Computed effects of side-chain replacements in an 81-residue minibinder against a bacterial carboxypeptidase regulatory-like domain

The target is carboxypeptidase regulatory-like domain-containing protein from Bacteria, of which the chain shown may be a single domain. The structures, contacts and changes in binding described here all come from computation; none was measured in an assay, and whether any of these designs really binds is unknown.

Target sequence: MAESVCVVVHFLDGSLLKGTTRDFRPNCSSFHLIPADGTSPVEVLCRHLKAIFFVKDLAGKRQRRDIRGFLAAPGKTEQGLKISVLFKDGEFLCGHSLTYAADREGFFMFPADPGSNNIRIYVNKSAAVEIKAGPGADVLARQMLRKRTA

Starting binder sequence: SEEEEREKLKRMNKAGIKLLFKIHRKVANGETTLSKEDIKLLKKLMKYLKKQGEKGEAMADDIYLGLEIAIEQMEKLRRAQ

Predicted complex (target, then binder):
Amino acid sequence: MAESVCVVVHFLDGSLLKGTTRDFRPNCSSFHLIPADGTSPVEVLCRHLKAIFFVKDLAGKRQRRDIRGFLAAPGKTEQGLKISVLFKDGEFLCGHSLTYAADREGFFMFPADPGSNNIRIYVNKSAAVEIKAGPGADVLARQMLRKRTA
Amino acid sequence: SEEEEREKLKRMNKAGIKLLFKIHRKVANGETTLSKEDIKLLKKLMKYLKKQGEKGEAMADDIYLGLEIAIEQMEKLRRAQ
Repeated sequence: MAESVCVVVHFLDGSLLKGTTRDFRPNCSSFHLIPADGTSPVEVLCRHLKAIFFVKDLAGKRQRRDIRGFLAAPGKTEQGLKISVLFKDGEFLCGHSLTYAADREGFFMFPADPGSNNIRIYVNKSAAVEIKAGPGADVLARQMLRKRTA
Repeated sequence: SEEEEREKLKRMNKAGIKLLFKIHRKVANGETTLSKEDIKLLKKLMKYLKKQGEKGEAMADDIYLGLEIAIEQMEKLRRAQ
């Protein structure tokens, strides 16, 4: 039996649920979430997912925002393939993945920001307008950080 | 001890990532087989990483899944040849 983990589930419709789960697997049709508010378990349909954020703390880091981009870290560790994700709702994530594959519907990534409250993120590819891997991930990240010119 | 377990986890995770990238390179080059040594190592790593993932070790869980995906891709390539 896998241990329960804290998650924030984001749905394609913009809603979210916070709680714990022990039965999520990639390519599942559904899994169960025990809501943080103590209500009965909810069946979550994987086709409704935008992303699942696996978190250290369900309360989050209230006064902190994750760094939006790759740090100028030397890349001293083999943490996986650089990935940048632009979601249809405008949210942007960057990090590394050991599970990204072009022919799979979703993948896990680790956030690029070492101070993130997110341990890892499961991304449903259908929720993204753009996903770039490798050097392209850096290019997309830089594009997302650029200011509008007046 | 907990210290020894953490050090073993670090070594096994590193070895798993190294093997994962080796398999990806082989698939990218059209290669569909692993050496006997790499098959033995793969079996050892996947058994260990699966157990660590079940205990909540996120990196081990991801390496395990990555290895599964890479093997599936290698097998798909082999069947297509």

The first variant carried the replacement M59N. Met59, in the binder's helix 3, rested against Phe110 of the target. The predicted effect was negative, and the starting design was kept. Asn59 only grazed Phe110, and the binder's Leu65 lost its contact with target Thr99. A likely reason is that a short, polar amide covers an aromatic ring less well than the longer, nonpolar methionine side chain.

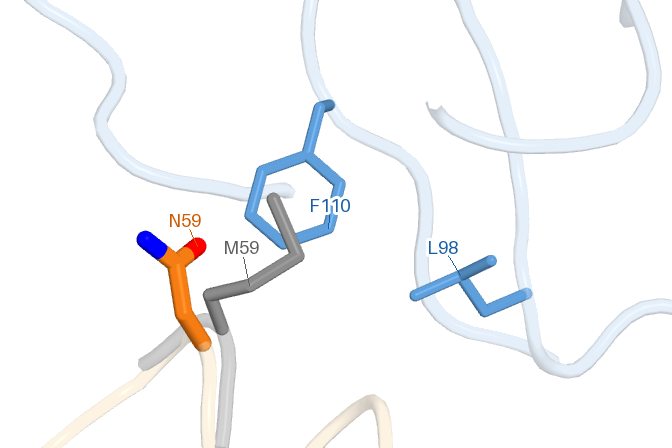
Close-up of M59N, with the old side chain in gray, the new one in orange and target residues Leu98 and Phe110 in blue. These views use one predicted model apiece and draw its polar contacts as dashes; a bond that most other predictions lack is treated as absent in the text.

The next variant, I17L, changed a residue in helix 1 of the binder. Ile17 sat against target Leu98. Computed binding went up, and the variant became the best design so far. Leu17 touched both Gln79 and Leu98 of the target, and the binder's Phe21, one helical turn further on, now also reached Leu98. Isoleucine and leucine are equally greasy and equal in size, so the gain probably reflects the different branching of the side chain, which seems to suit this patch better.

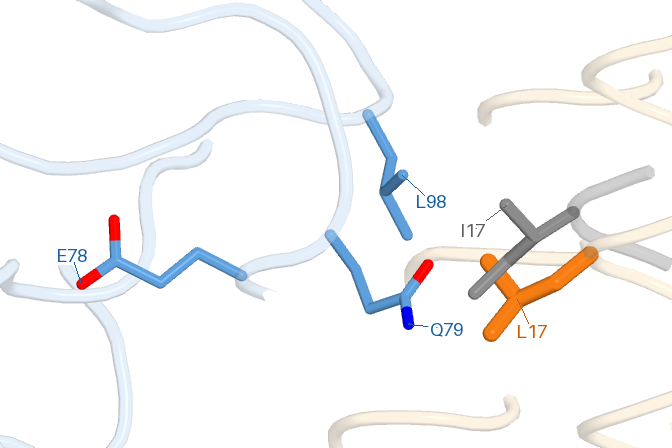
Close-up of I17L with target residues Glu78, Gln79 and Leu98.

I69V was then tried in helix 3, where the binder's Ile69 lay against Thr99 and Arg104 of the target. For this variant the predicted effect was negative, and Ile69 was retained. Val69 made only light contact with Thr99, Ala101 and Arg104. Valine is one carbon smaller than isoleucine, and the loss of that bulk probably left the contact too thin.

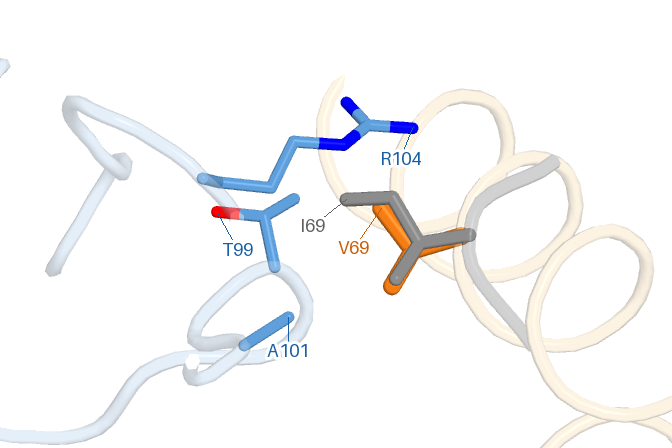
Close-up of I69V with target residues Thr99, Ala101 and Arg104.

Two replacements were made together in the following variant, H24R in helix 1 and G56N in the loop before helix 3. Neither original residue did much: the binder's His24 had no steady contact with the target, and Gly56 lay only lightly against target Glu3. Computed binding rose, and the pair was carried forward into the best design so far. The Arg24 side chain formed a hydrogen bond to the backbone of target Leu98. The Asn56 side chain bonded to the backbone of Glu3 and Ser4 and also rested against Glu3 and Val5. Elsewhere on the binder, Ala58 gained contact with target Phe110, and Leu65 with target Arg25. Both new side chains can form hydrogen bonds where the old ones made none, which may explain the gain, but the variant does not show how much each contributed.

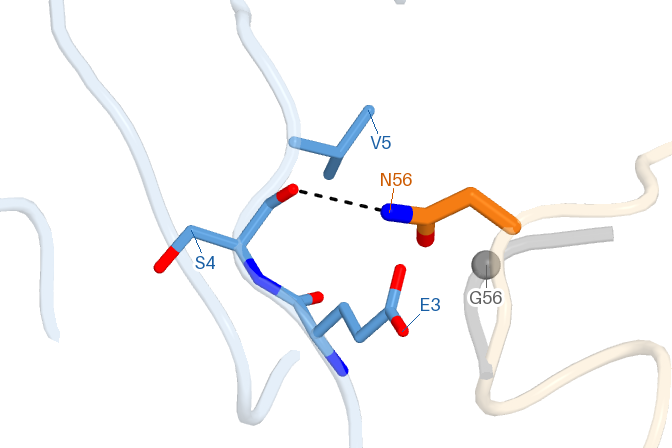
Close-up of G56N with target residues Glu3, Ser4 and Val5.

L65K and K76R, both in helix 3, were also combined. The binder's Leu65 lay against Arg25, Pro26 and Phe108 of the target, while Lys76 formed a salt bridge with target Asp103. This variant had lower computed binding than the best design so far, which stayed as it was. Arg76 preserved the salt bridge with Asp103. Lys65 still touched Pro26 and Phe108 but no longer Arg25, and the binder's Asp61 lost its salt bridge to that same arginine, although Asp62 gained contact with Phe108. The likelier source of the loss is Lys65, which places a positive charge near Arg25, but the two replacements were not tested apart.

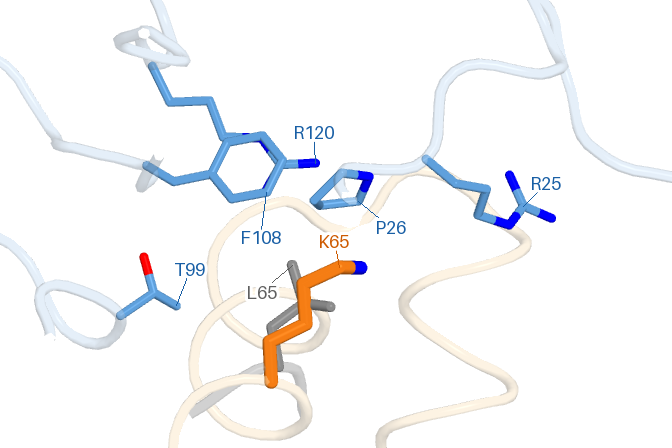
Close-up of L65K with target residues Arg25, Pro26, Thr99, Phe108 and Arg120.

With E72R, the charge of a helix 3 residue was reversed. Glu72 of the binder had formed a salt bridge with Arg104 of the target. The predicted effect was negative, and Glu72 stayed. Arg72 put a second positive charge close to Arg104, and the binder's Leu65 lost its contact with target Pro26. Replacing an attraction with a repulsion probably accounts for the drop.

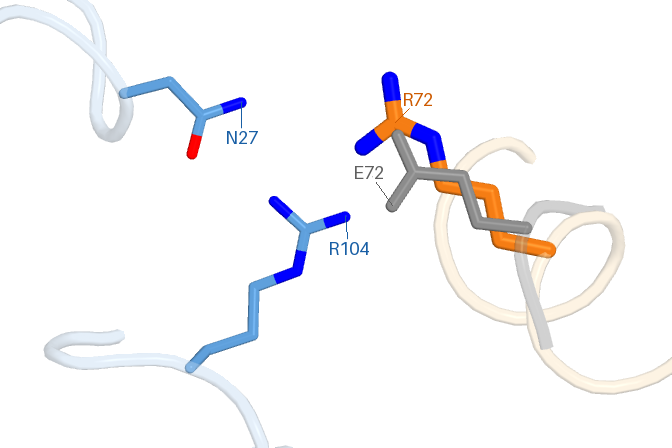
Close-up of E72R with target residues Asn27 and Arg104.

Another paired variant joined A58R to K76D, both in helix 3. The binder's Ala58 was a small residue lying against Phe110 and Arg120 of the target, and Lys76 held its salt bridge with Asp103. Computed binding went down by a large margin, so neither replacement was kept. Arg58 still touched Arg120 and reached Val5, but it lost Phe110. Asp76 set a negative charge near the negative Asp103. The binder's Asn56 also lost Val5, while Asp61 lost its salt bridge with Arg25 and Leu65 its contact with the same residue. Both replacements bring like charges together, at Arg120 and at Asp103, so either or both could be responsible.

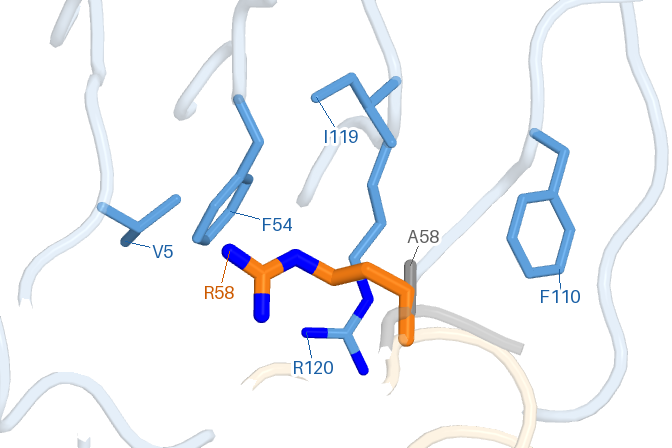
Close-up of A58R with target residues Val5, Phe54, Phe110, Ile119 and Arg120.

L17I and N56G together restored the starting residues at two positions. In the best design so far, the binder's Leu17 lay against target Leu98, and the Asn56 side chain bonded to the backbone of Glu3 and Ser4 while touching Glu3 and Val5. The predicted effect was strongly negative. Ile17 had only slight contact with Gln79 and Leu98, and Gly56 was left with a faint touch on Glu3. The binder's Ala58 lost Phe110 and Leu65 lost Arg25, whereas Asp62 gained Phe108. Glycine has no side chain with which to replace the hydrogen bonds of asparagine, and the contact at position 17 thinned as well, so the loss cannot be assigned to one of them.

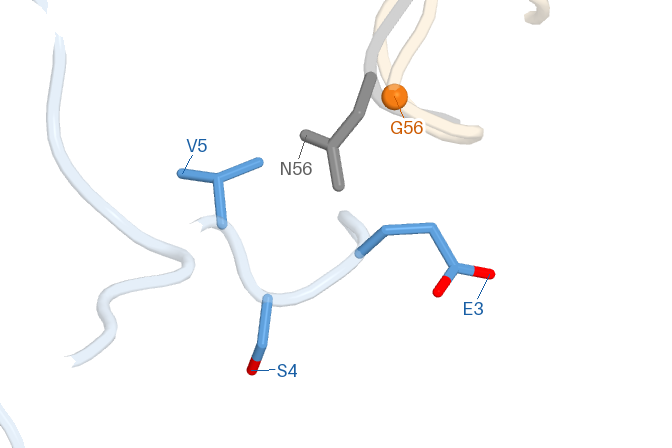
Close-up of N56G with target residues Glu3, Ser4 and Val5.

L17A was paired with I63T in the next variant. Leu17 of the binder was in contact with target Leu98, and Ile63, in helix 3, touched that residue only lightly. Computed binding again fell far below that of the best design so far, which was left unchanged. Ala17 kept contact with Gln79 but not with Leu98, and Thr63 still brushed Leu98 much as isoleucine had. Leu65 of the binder lost Arg25, and Asp62 gained Phe108. Alanine is probably too small to cover Leu98, which makes position 17 the more likely cause, though the pair leaves this open.

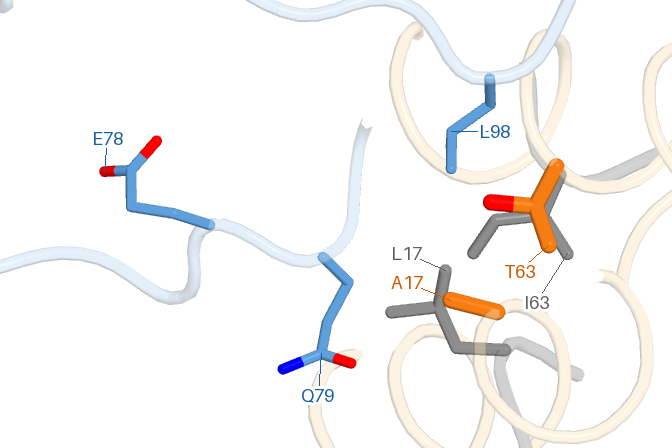
Close-up of L17A and I63T with target residues Glu78, Gln79 and Leu98.

D62S replaced a charged residue in helix 3 with a small neutral one. The binder's Asp62 lay against Leu98 and Phe110 of the target and formed a salt bridge with Arg120. The predicted effect was positive, and Ser62 entered the best design so far. Serine kept both nonpolar neighbors and exchanged the salt bridge for a hydrogen bond to Arg120. The binder's Lys55 gained contact with target Glu3, while Ala58 lost Phe110. The contacts alone do not show why the weaker link should be preferred; one possibility is that a full charge is costly beside Leu98 and Phe110.

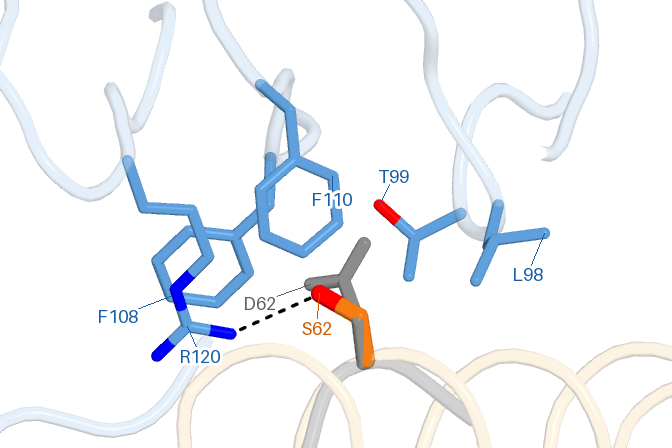
Close-up of D62S with target residues Leu98, Thr99, Phe108, Phe110 and Arg120.

The same position was then changed by S62R. Ser62 of the binder touched Leu98 and Phe110 and was hydrogen bonded to Arg120 of the target. Computed binding dropped sharply, and Ser62 was kept. The whole binder shifted in its predicted position. Arg62 touched only Phe110, and the link to Arg120 was gone. Arg24 of the binder now lay against Thr99 and bonded to the backbone of Tyr100, and Ile69 reached Phe108. In exchange, Leu17 lost Gln79, and Glu54 lost both its contact with Ala2 and its backbone-to-backbone hydrogen bond with Glu3. A bulky positive side chain facing the positive Arg120 is a plausible cause of the shift.

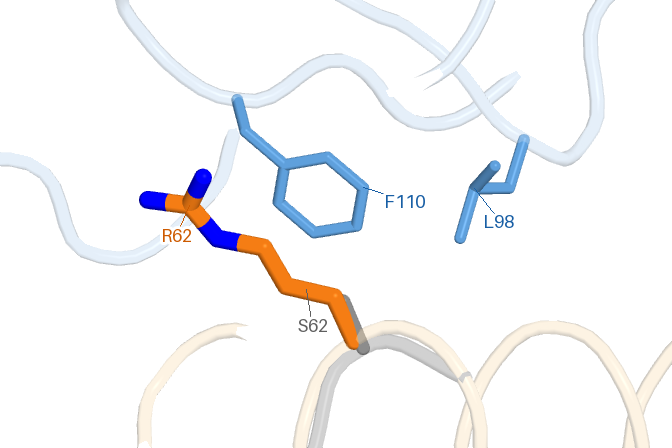
Close-up of S62R, with the old binder laid onto the new pose, and target residues Leu98 and Phe110.

D61E kept the negative charge at a helix 3 position but lengthened the side chain. The binder's Asp61 formed salt bridges with both Arg25 and Arg120 of the target and lay against Arg120. For this variant computed binding went down, and Asp61 remained in place. Glu61 held the salt bridge with Arg120 but lost the one with Arg25. Around it, Ala58 lost contact with Arg120, Ser62 its hydrogen bond to Arg120, and Leu65 its contact with Arg25. Since the charge is the same, the extra length of glutamate is the probable reason that it no longer served both arginines.

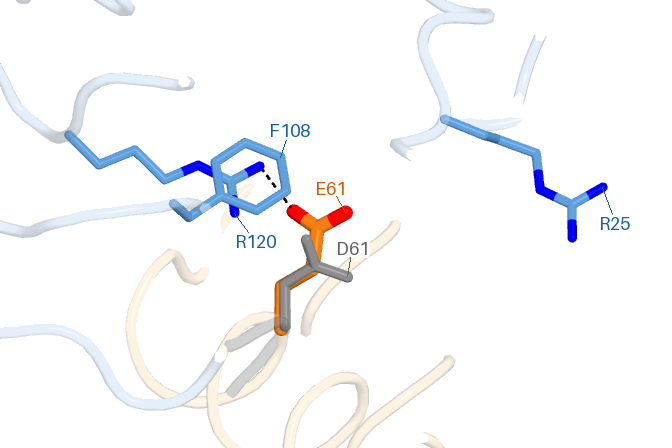
Close-up of D61E with target residues Arg25, Phe108 and Arg120.

F21T in helix 1 and I69S in helix 3 were introduced together. The binder's Phe21 lay against Leu98 of the target, and Ile69 against Thr99 and Arg104. The predicted effect was negative, so both original residues stayed. Thr21 had no steady contact with the target, and Ser69 only skimmed Arg104, although Ala58 regained Phe110. Two nonpolar side chains had given way to smaller, more polar ones, which fits the loss without showing which mattered more.

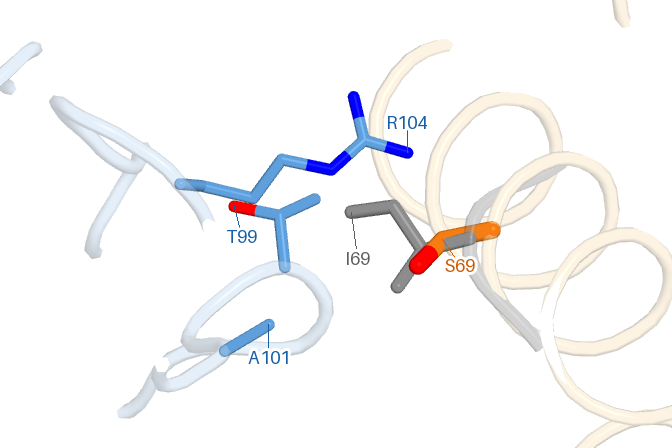
Close-up of I69S with target residues Thr99, Ala101 and Arg104.

I63V trimmed one carbon from a helix 3 side chain that touched target Leu98 only lightly. Computed binding was essentially unchanged, and the best design so far was not replaced. Val63 made the same light contact with Leu98. With so little contact at stake, a small loss of bulk would be expected to matter little.

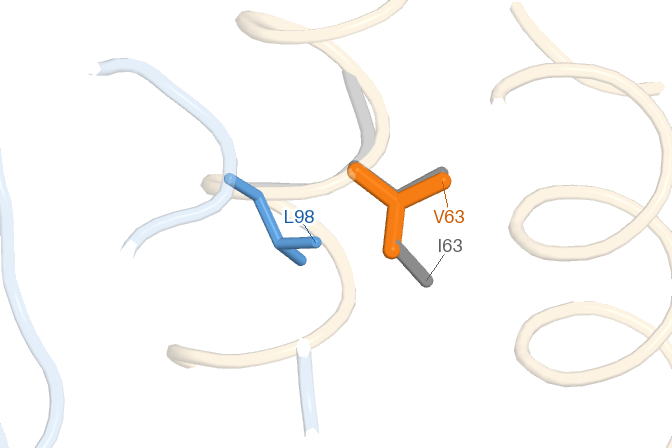
Close-up of I63V with target residue Leu98.

D61W put a large aromatic residue where the binder's Asp61 had bridged Arg25 and Arg120 of the target. The result was a large predicted loss of binding, and aspartate was kept. Trp61 lay against Phe108, but both salt bridges disappeared. Further away, Phe21 of the binder lost Leu98, Glu54 lost Ala2 and Lys55 lost Glu3. Tryptophan carries no charge to pair with the two arginines, and its new aromatic contact apparently did not make up for that.

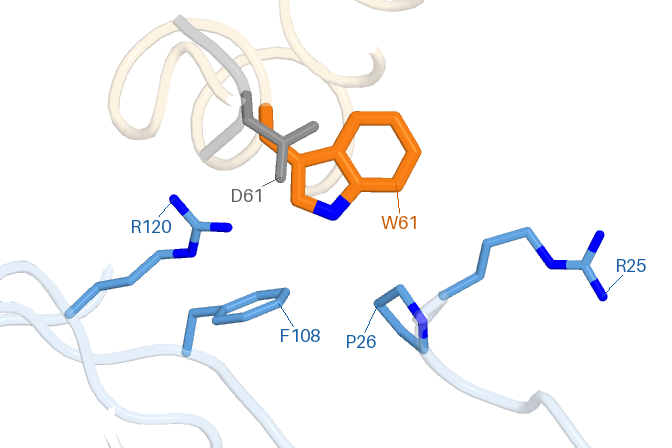
Close-up of D61W with target residues Arg25, Pro26, Phe108 and Arg120.

N56W also introduced tryptophan, this time in the loop. The Asn56 side chain of the binder bonded to the backbone of Glu3 and Ser4 and touched Glu3 and Val5. The predicted effect was close to nil, and asparagine was retained. Trp56 kept a hydrogen bond to the backbone of Glu3 and spread over Glu3, Ser4, Val5, Arg22 and Phe54. Meanwhile Glu54 of the binder lost Ala2 and its backbone-to-backbone hydrogen bond with Glu3. The wider contact of the large ring system was probably offset by these losses.

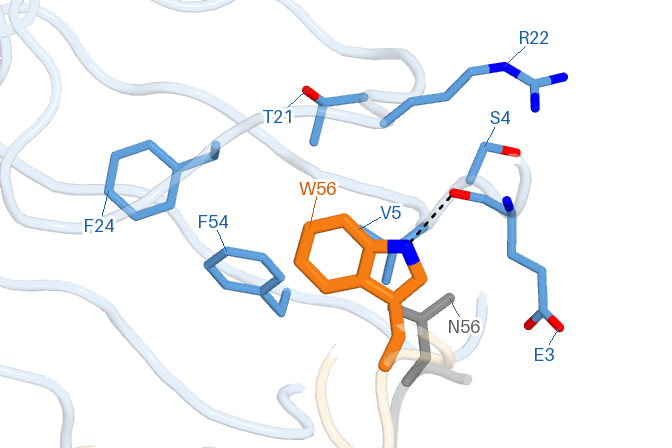
Close-up of N56W with target residues Glu3, Ser4, Val5, Thr21, Arg22, Phe24 and Phe54.

The last variant tested F21T alone. Phe21 of the binder was in contact with target Leu98. Computed binding stayed about level, and the best design so far stood. Thr21 again had no steady contact with the target, so the contact made by Phe21 appears to contribute little. By inference, most of the loss seen when F21T was joined to I69S came from position 69.

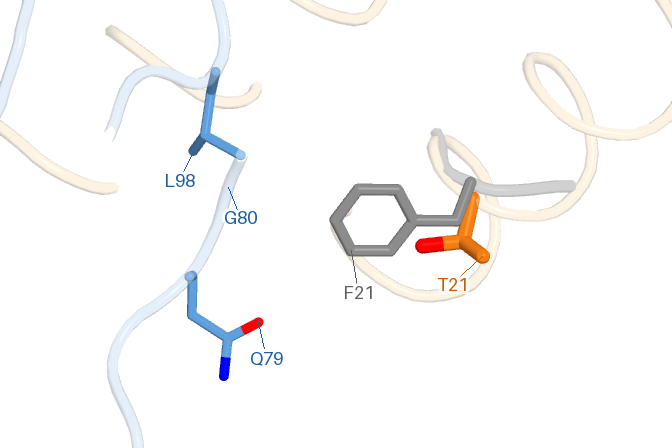
Close-up of F21T with target residues Gln79, Gly80 and Leu98.

The best design overall was therefore the one completed by D62S. It differs from the starting binder by I17L, H24R, G56N and D62S, and its predicted binding is far better than that of the start.

Final binder sequence: SEEEEREKLKRMNKAGLKLLFKIRRKVANGETTLSKEDIKLLKKLMKYLKKQGEKNEAMADSIYLGLEIAIEQMEKLRRAQ

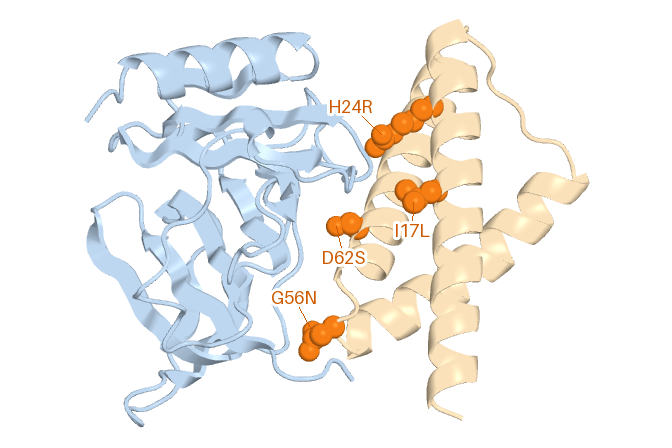
The whole final complex, with the target in pale blue, the binder in pale orange and the side chains that differ from the start as orange spheres.

Taken together, the predictions favor a binder that covers the target's nonpolar patches closely and answers each nearby charge with its opposite. Against Leu98 and Gln79, position 17 is best served by leucine; isoleucine was weaker, and alanine appeared in a much weaker pair. Methionine at 59 suits Phe110 better than asparagine does. At 69, isoleucine is favored over valine, and probably over serine. Leucine at 65 spans Arg25, Pro26, Thr99 and Phe108, and lysine there is doubtful, although it was tested only alongside K76R.

The target's arginines call for precise partners. Aspartate at 61 pairs with Arg25 and Arg120, and neither the longer glutamate nor the uncharged tryptophan replaced it. Glutamate at 72 suits Arg104, and arginine there is to be avoided. Near Asp103, position 76 should stay positive: arginine kept the salt bridge, while aspartate came with a large loss in a pair that also put arginine at 58, where small alanine remains the safer choice. Position 62, between Leu98, Phe110 and Arg120, favors a small, neutral, polar serine over aspartate, and arginine is strongly disfavored.

At the target's Glu3 to Val5 edge, position 56 favors a side chain that can bond to the backbone. Asparagine and tryptophan scored alike in the predictions, and glycine looks poorer, though it was never compared on its own. Arginine at 24 offers a similar bond to the backbone of Leu98, but its separate value is untested. Positions 21 and 63 are more forgiving, since threonine at 21 and valine at 63 made no real difference, which leaves them as the freer places for further change.